A lysine on a helix of ribosome-binding factor A, from Bacteroidota, lies where the heavy and light chains of this antibody Fv meet. Around it are helical leucine and methionine side chains, scattered charges and a neighbouring strand. All structures and binding effects here come from computation, and none should be taken as an experimental result.

Target: MGIRQEKFAKQIQRDLGDLFQQNRQKWLGGEFVTISGVKATPDLGLAKIYISVINVTGRKTVMENLELFGKEIRMELAKKLRHEVRKVPELAFYEDDSLDYVSKMDKIFEELNKKQDPKEE

Starting antibody: VH: EVKLQQSGAELARPGTSVKLSCKASGYTSTGRYMQWIKQRPGQGLEWIGAVSTVKNLTRFSQKFKGKATLTADKSSSTAYMQLSSLSSEDSAVYFCARPSPFGVGIFSDTLAYWGQGTSVTVSA VL: DIVMTQSQKFMSTSIGDRVSITCKASQNIFDFVAWYQQKPGQSPKLLIYSADRRHTGVPDRFIGSESGTDFTLTISNMQSEDLADYFCQQSYGDSDAFGAGTKLELK

Predicted complex (target, then binder):
């Protein structure tokens, strides 16, 4: 990602973070999230927003509300960005891939238990 | 691939109502709005409204409030539109449409997927 | 409600021409505009989203542009399969209104 895309992505992350804080009840169903990352396409027409939901049981609620309010979210972001960027990107929200990491750690832990079980019994 | 399959043609008398359906297949993302569009013969597209399958939330064009009722059934991935108090002005093709998916979470109001249309004919 | 005005109901054109179809919004809607193509007896087909982005599979000759509240769909090197109705749509407000449409016809 180039310097222009990286600067653009940081601006989106900052402004969207503020909007999420202000609209947590409506847009996030009252759940707390962090924006773990933003990646912009080279033409700056799409911003991929990676969401980490603090309470794991709230993931479905957050993602559903983001789909329901996505138009309003982009509209409010456009208002914040109108003096900073030429074009407001389309938004795509993704869950953080932390599950892949957790699954990998579980597999590693399971391998360690196999080595210890035979000797301890 | 996403497909929107609409119910068959309707022939109705003035003053009655009809209920149209639009079944989505090819992905299971919830929360998205299914949109409904009217097109009279030889005329343009009119946006009727939208319904979410998750919370049954609706948005309507002012012109169609009271004329159209939008509902959805999440378990069958089917959206419905009921047209009431039918008149000749309601004779049209009705389309359902929805936006393209992006990853897990998504948003765009651009209508990338369209049903084949359902013809409604209201005649005395 | 936000009104999208397509003042040209019909446009006569020839194969190979450059054609521009216009749409004007009644207020600032940023780039919340899409363009659709519809051929007789068919469902509309998405061409352009976000005012100037081509949908997947749309030929390069279809070009979306914006200037303030004026939006333009340009077809460079018009082909026979491009004879159709074209609609703009705003998606900024609570309603997703369409323009009245512009039909491209051969001279």
């Amino acid at each position: 990602m180039g310097i222009r895309q990286e600067k653009f992505a940081k601006q989106i992350q900052r402004d969207l973070g503020d909007l999420f804080q202000q609209n947590r009840q409506k847009w996030l169903g009252g759940e707390f999230v962090t924006i773990s990352g933003v990646k912009a396409t080279p033409d700056l027409g799409l911003a991929k927003i990676y969401i980490s939901v603090i309470n794991v049981t709230g993931r479905k609620t957050v993602m559903e509300n983001l789909e329901l309010f996505g138009k309003e979210i982009r509209m409010e972001l456009a208002k914040k960005l109108r003096h900073e960027v030429r074009k407001v990107p389309e938004l795509a929200f993704y869950e953080d891939d932390s599950l892949d990491y957790v699954s990998k750690m579980d597999k590693i832990f399971e391998e360690l238990n196999k080595k210890q079980d035979p000797k301890e019994e | 691939e996403v497909k929107l399959q609409q119910s068959g043609a309707e022939l109705a008398r003035p003053g009655t109502s009809v209920k149209l359906s639009c079944k989505a297949s090819g992905y299971t993302s919830t929360g998205r709005y299914m949109q409904w569009i009217k097109q009279r013969p030889g005329q343009g597209l009119e946006w009727i409204g939208a319904v979410s399958t998750v919370k049954n939330l609706t948005r309507f064009s002012q012109k169609f409030k009271g004329k159209a009722t939008l509902t959805a059934d999440k378990s069958s991935s089917t959206a419905y539109m009921q047209l009431s108090s039918l008149s000749s002005e309601d004779s049209a093709v009705y389309f359902c449409a929805r936006p393209s998916p992006f990853g897990v979470g998504i948003f765009s109001d651009t209508l990338a997927y369209w049903g084949q249309g359902t013809s409604v004919t209201v005649s005395a | 409600d936000i009104v999208m005005t397509q003042s040209q109901k019909f446009m006569s054109t020839s194969i190979g021409d450059r054609v521009s179809i216009t749409c004007k919004a009644s207020q600032n809607i940023f780039d919340f505009v899409a363009w659709y193509q519809q051929k007789p007896g068919q469902s509309p087909k998405l061409l352009i989203y976000s005012a100037d982005r081509r949908h997947t599979g749309v030929p390069d000759r279809f070009i979306g542009s914006e200037s303030g509240t004026d939006f333009t769909l340009t077809i460079s090197n018009m082909q026979s399969e491009d004879l159709a109705d074209y609609f703009c749509q705003q998606s900024y407000g609570d309603s997703d209104a369409f323009g009245a449409g512009t039909k491209l016809e051969l001279k």

Numbering is sequential along each chain. Antibody residues are marked heavy or light, and unmarked ones are the target's. That lysine, Lys71, starts out salt-bridged to heavy Asp109 and light Asp96. Each mutant is built on the running best, initially the starting antibody, and compared with it.

What does light F30Y/R53K do in CDR-L1 and CDR-L2? It is predicted to be harmful. Light Phe30 lay against Ala78, Lys79 and Arg82, and light Arg53 against Gly45 and Lys87. Both edits are conservative, yet the mutant cannot be placed reliably, so the cause stays unclear.

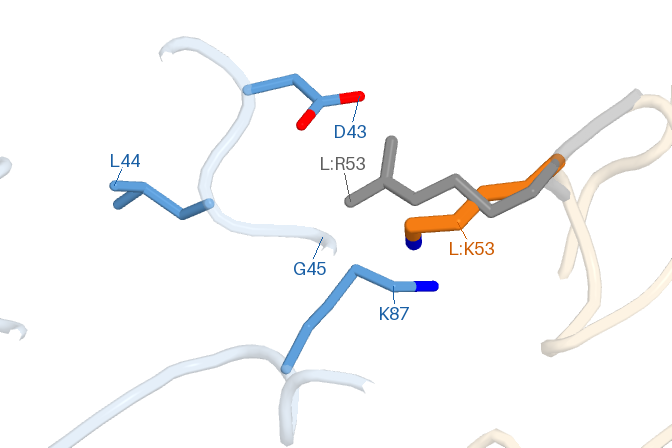
Light R53K near Asp43, Gly45 and Lys87, with the old side chain gray, the new one orange and target residues blue. Only one of the repeated predictions is pictured each time, with dashes for its possible hydrogen bonds; some don't hold up in repeat predictions, and the text doesn't count them.

How does heavy G105F/light D31L fare? It is expected to hurt. Heavy Gly105, in CDR-H3, only grazed Glu67 and Phe93, while light Asp31, in CDR-L1, formed salt bridges with Arg74 and Lys87. No dependable pose emerges, but leucine cannot replace those charge pairs, which may contribute.

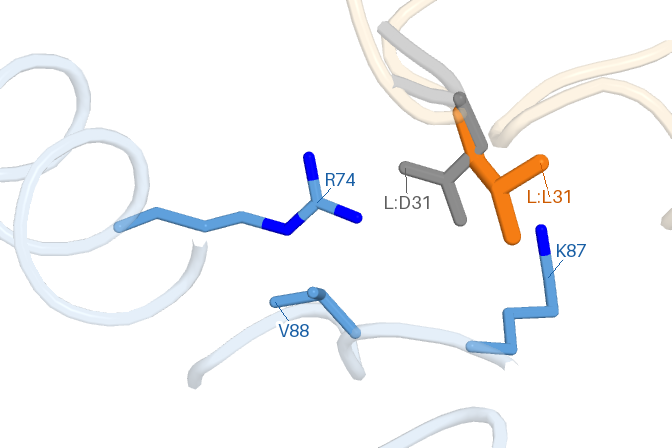
Light D31L near Arg74, Lys87 and Val88, with the mutant laid onto the earlier pose.

What comes of heavy V104P/I106Y, both in CDR-H3? The pair is predicted to be helpful and becomes the running best. Heavy Pro104 gives up valine's contact with Met63 and just brushes Glu90, while heavy Tyr106 rests on Glu67, which isoleucine hardly reached. A stiffer loop or the broader ring could be responsible.

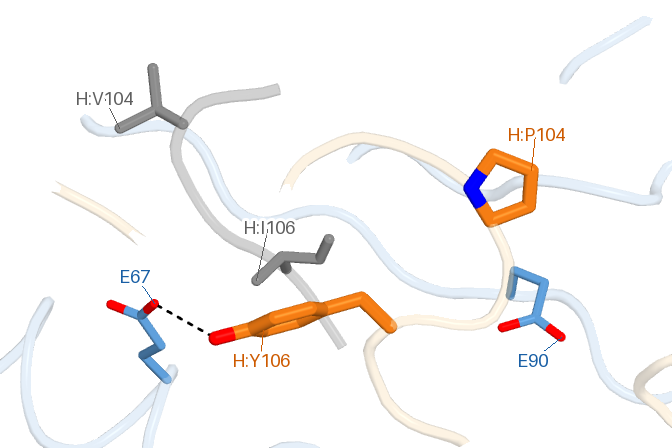
Heavy V104P/I106Y near Glu67 and Glu90, with the old binder laid onto the new pose.

And light N28D/S91D, in CDR-L1 and CDR-L3? This is predicted to be harmless but no advance, and is left behind. Light Asp28 turns a faint contact with Arg82 into a salt bridge. Light Asp91 keeps serine's backbone hydrogen bond to Lys71 and also leans on it. Exposed charge pairs may barely repay the water they displace.

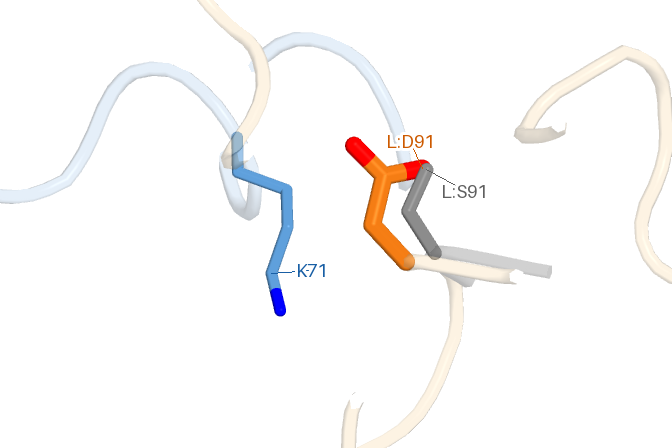
Light S91D beside Lys71.

How does CDR-L1 take light D31E/F32L? The mutant is expected to hurt badly and has no trustworthy pose. Light Asp31 paired with Arg74 and Lys87, and light Phe32 covered Lys71, Arg74 and Met75. Glutamate keeps the charge but reaches farther, and leucine lacks the flat ring, so either could spoil the fit.

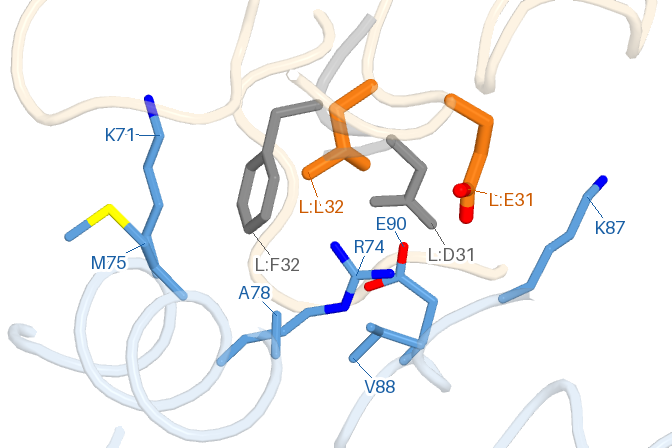
Light D31E/F32L among Lys71, Arg74, Met75 and Lys87.

What about heavy G31D/V54P, in CDR-H1 and CDR-H2? The prediction is that it is harmful. Where glycine skimmed Glu67, heavy Asp31 puts a negative charge near both Glu64 and Glu67. Heavy Pro54 also loses valine's packing on Leu68. Repulsion and lost hydrophobic contact are both plausible costs.

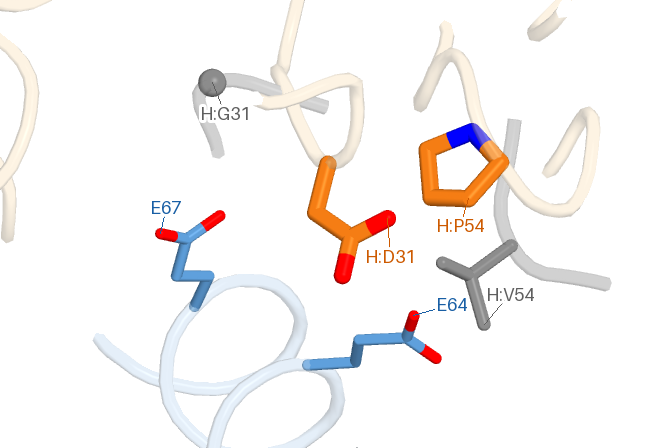
Heavy G31D/V54P near Glu64 and Glu67, with the old binder laid onto the new pose.

Where does heavy G103E/light D31N lead? It is expected to help, and both edits join the running best. In CDR-H3, heavy Glu103 hydrogen-bonds to Tyr94, where glycine had no lasting contact. Light Asn31 trades aspartate's salt bridges for hydrogen bonds to Arg74 and the Val88 backbone; an amide can donate as well as accept.

Nearby, heavy Gly105 bonds backbone to backbone with Phe93, and heavy Tyr106 settles on Leu46 and Ala92. These gains may outweigh losing the salt bridge from heavy Asp109 to Lys71 and the contact of light Phe30 with Lys79.

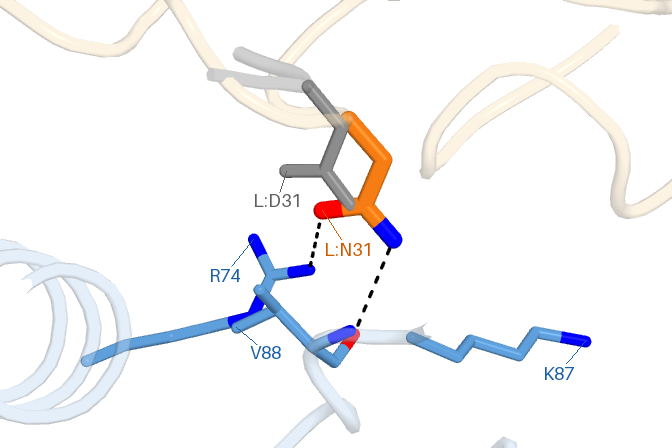
Light D31N with Arg74, Lys87 and Val88.

What is the effect of light N28Q/Y49F? It is predicted to be harmless, and the running best stands. Light Gln28 loses asparagine's marginal contact with Arg82. In the framework, light Phe49 lies on Glu90 as tyrosine did, suggesting that the hydroxyl is dispensable.

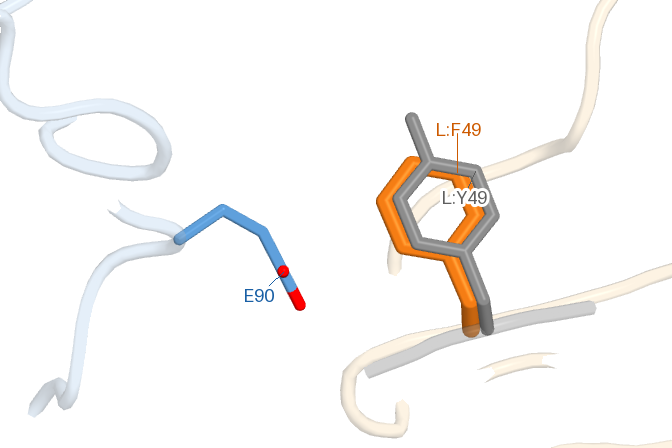
Light Y49F beside Glu90.

How about heavy T30D/R32Y, in CDR-H1? It comes out as harmless in the predictions, but is not kept. Heavy Asp30 sits near the like-charged Glu64, whereas threonine grazed Glu67. Heavy Tyr32 gives up arginine's packing and salt bridge with Glu67. Both look unfavorable, so the contacts do not explain the tie.

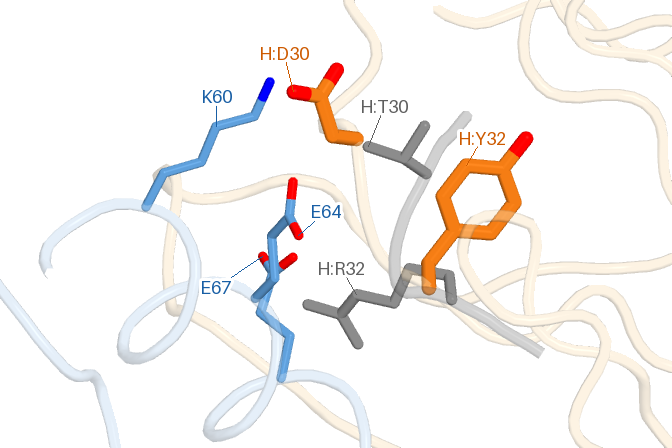
Heavy T30D/R32Y near Lys60, Glu64 and Glu67.

What follows from light N31L/D96K? It is predicted to be very harmful, and the pose becomes uncertain. Leucine cannot make the side-chain hydrogen bonds that light Asn31 offered Arg74 and Val88. In CDR-L3, light Asp96 paired with Lys71, which a lysine would probably repel.

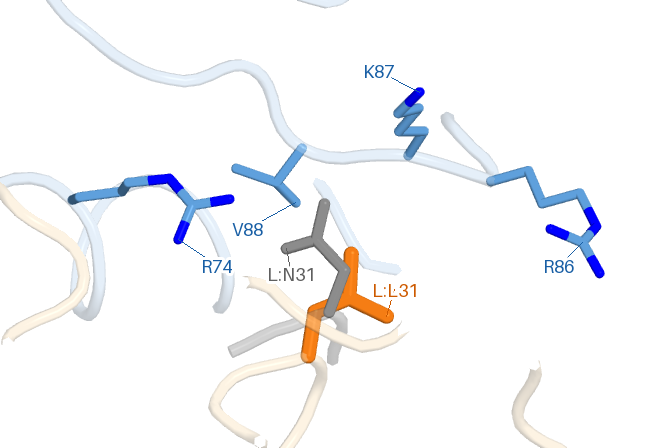
Light N31L near Arg74, Lys87 and Val88.

How does heavy V54A/light D94V compare? It is expected to hurt. Heavy Ala54 no longer reaches Leu68, and heavy Tyr33 loses that contact too. Light Val94, in CDR-L3, only skims Lys71 and Met75, much as aspartate skimmed Lys71. New salt bridges appear elsewhere, but perhaps cannot offset uncovering Leu68 and losing the bond from light Asn31 to Arg74.

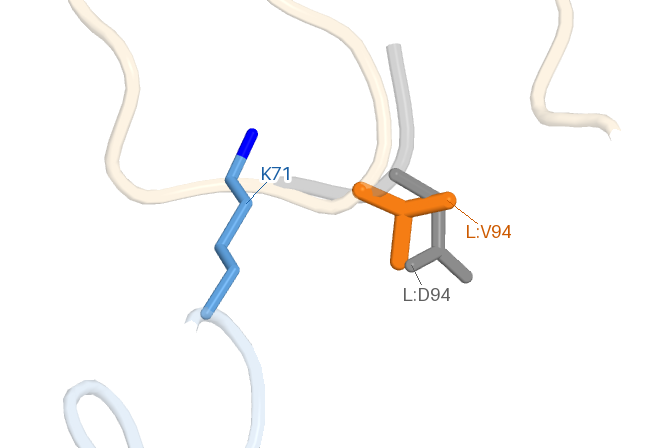
Light D94V near Lys71.

And heavy V54L/light N31F? This mutant is expected to hurt severely. Heavy Leu54 shifts from Leu68 to Glu64. Light Phe31 presses on Arg74, Ala78, Lys87 and Val88, but forfeits asparagine's hydrogen bonds. A ring among charged groups may be a poor exchange for a small polar partner, though the heavy edit could share the blame.

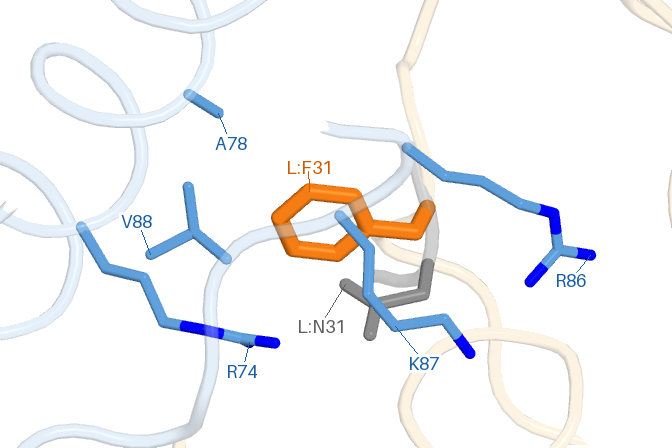
Light N31F among Arg74, Ala78, Lys87 and Val88.

What happens with heavy Y33F/Y106D, in CDR-H1 and CDR-H3? The pair is predicted to be harmless, leaving the running best unchanged. Heavy Phe33 covers Leu68 as tyrosine did. Heavy Asp106 keeps Ala92 but lets go of Leu46 and Glu90, while light Ser50 gains a hydrogen bond to Arg74. The ring at heavy 106 seems replaceable.

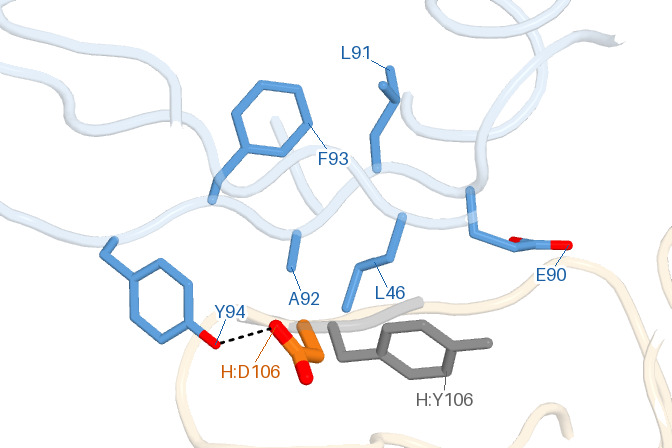
Heavy Y106D near Leu46, Glu90 and Ala92.

What does heavy S108L/light G93D bring to the CDR3 loops? It is predicted to be harmful. Heavy Leu108 packs on Glu90, which serine scarcely met, and light Asp93 retains glycine's backbone bond to Lys71. Light Asn31 loses its bond to Arg74, a possible cause, as is crowding an acid with a nonpolar side chain.

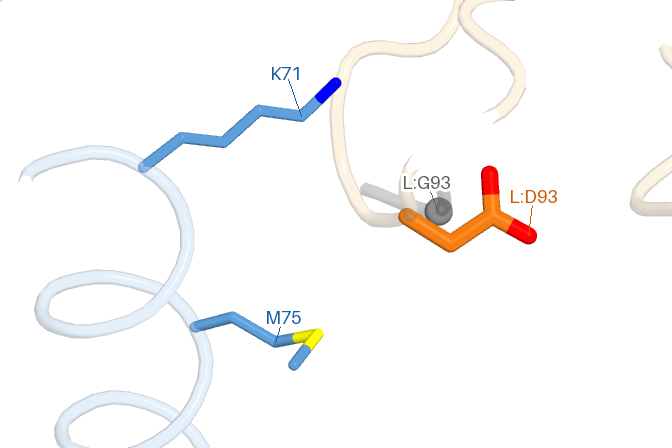
Light G93D near Lys71 and Met75, with the old binder laid onto the new pose.

How does heavy Y33W/light Y92F turn out? It is expected to help and is carried forward as the running best. Heavy Trp33 still covers Leu68 and adds a hydrogen bond to its backbone, as an indole NH can. Light Phe92, in CDR-L3, keeps tyrosine's hold on Met75 and also reaches Lys79. Either edit could supply the gain.

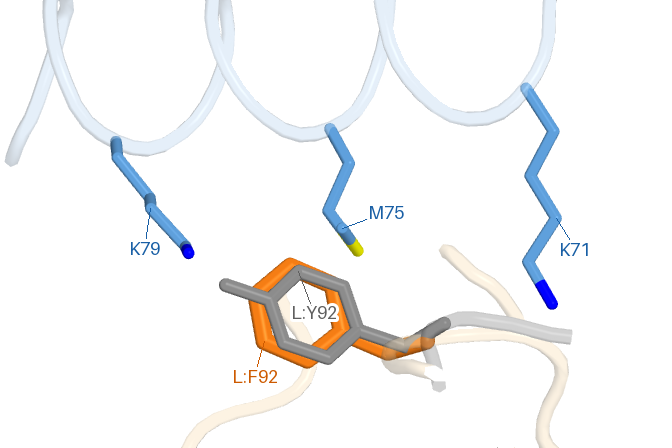
Light Y92F with Lys71, Met75 and Lys79.

What of heavy W33K/Y106I? The model expects it to hurt. Heavy Lys33 keeps both the packing and the backbone bond at Leu68, while heavy Ile106 retains Ala92 but loses Leu46. Aspartate lost Leu46 too without evident cost, so likelier causes are the missing ring at heavy 33, or heavy Phe107 slipping off Lys71 and losing its backbone bond with Leu91.

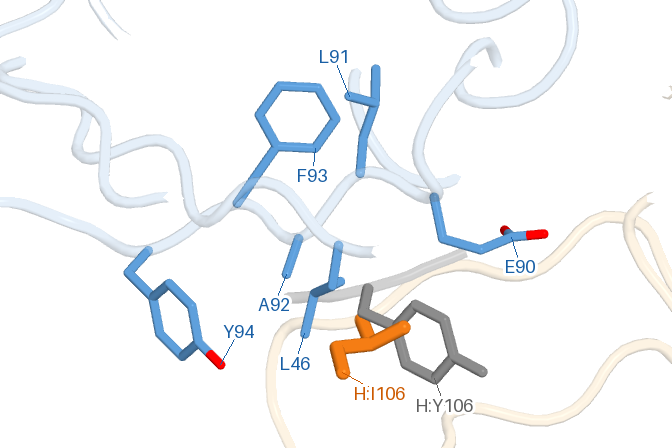
Heavy Y106I near Leu46, Leu91 and Ala92.

What changes with heavy G31S/F107Y? It is predicted to be harmless, with no gain, and is not adopted. Heavy Ser31 hydrogen-bonds to Glu67, which glycine only brushed. Heavy Tyr107 moves from Gly70 and Lys71 to Leu66, Glu67 and Phe93, bonding to the Glu67 backbone. Its backbone bond with Leu91 survives, which may matter more than where the ring rests.

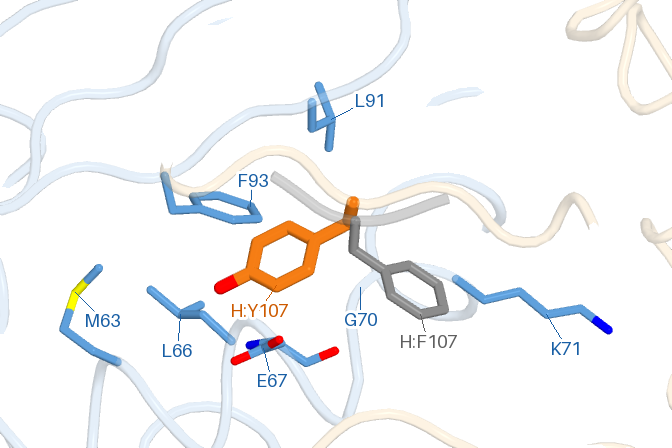
Heavy F107Y among Leu66, Glu67, Gly70, Lys71, Leu91 and Phe93.

The best design overall carries heavy Y33W/G103E/V104P/I106Y and light D31N/Y92F. It is predicted to bind far better than the start, with moderate confidence in the interface. Its edits arrived in pairs, so none earns credit alone, and the bond from heavy Glu103 to Tyr94 is not evident in the final model.

Final antibody: VH: EVKLQQSGAELARPGTSVKLSCKASGYTSTGRWMQWIKQRPGQGLEWIGAVSTVKNLTRFSQKFKGKATLTADKSSSTAYMQLSSLSSEDSAVYFCARPSPFEPGYFSDTLAYWGQGTSVTVSA VL: DIVMTQSQKFMSTSIGDRVSITCKASQNIFNFVAWYQQKPGQSPKLLIYSADRRHTGVPDRFIGSESGTDFTLTISNMQSEDLADYFCQQSFGDSDAFGAGTKLELK

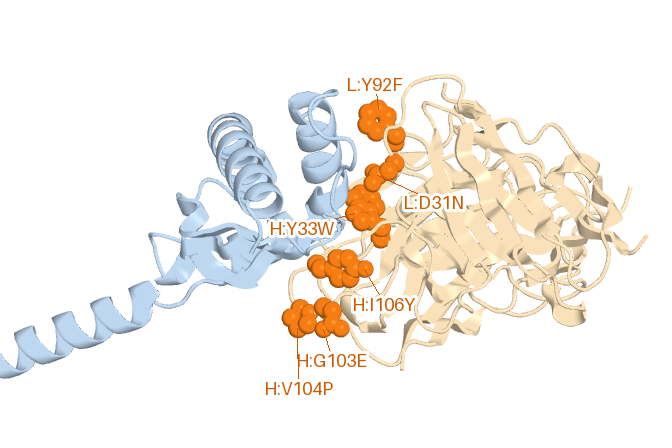
The final complex, with the target pale blue, the binder pale orange and side chains that differ from the start as orange spheres.

The predictions favor a binder that covers the helices with rings: tryptophan at heavy 33 on Leu68, and phenylalanines at light 30, 32 and 92 over Met75, Ala78 and Val88. They favor valine at heavy 54 and a short polar side chain at light 31, with asparagine bonding to Arg74 and Val88 in the best design. Lys71 is met by light Asp96 and the CDR-L3 backbone, while heavy Gly105 and an aromatic heavy 107 pair through their backbones with Phe93 and Leu91 on the strand.

The mutants, all changed in pairs, caution against long or hydrophobic residues at light 31, losing the ring at heavy 33 or light 32, positive charge at light 96 and an acid at heavy 31. Extra salt bridges or added packing do not by themselves promise stronger predicted binding.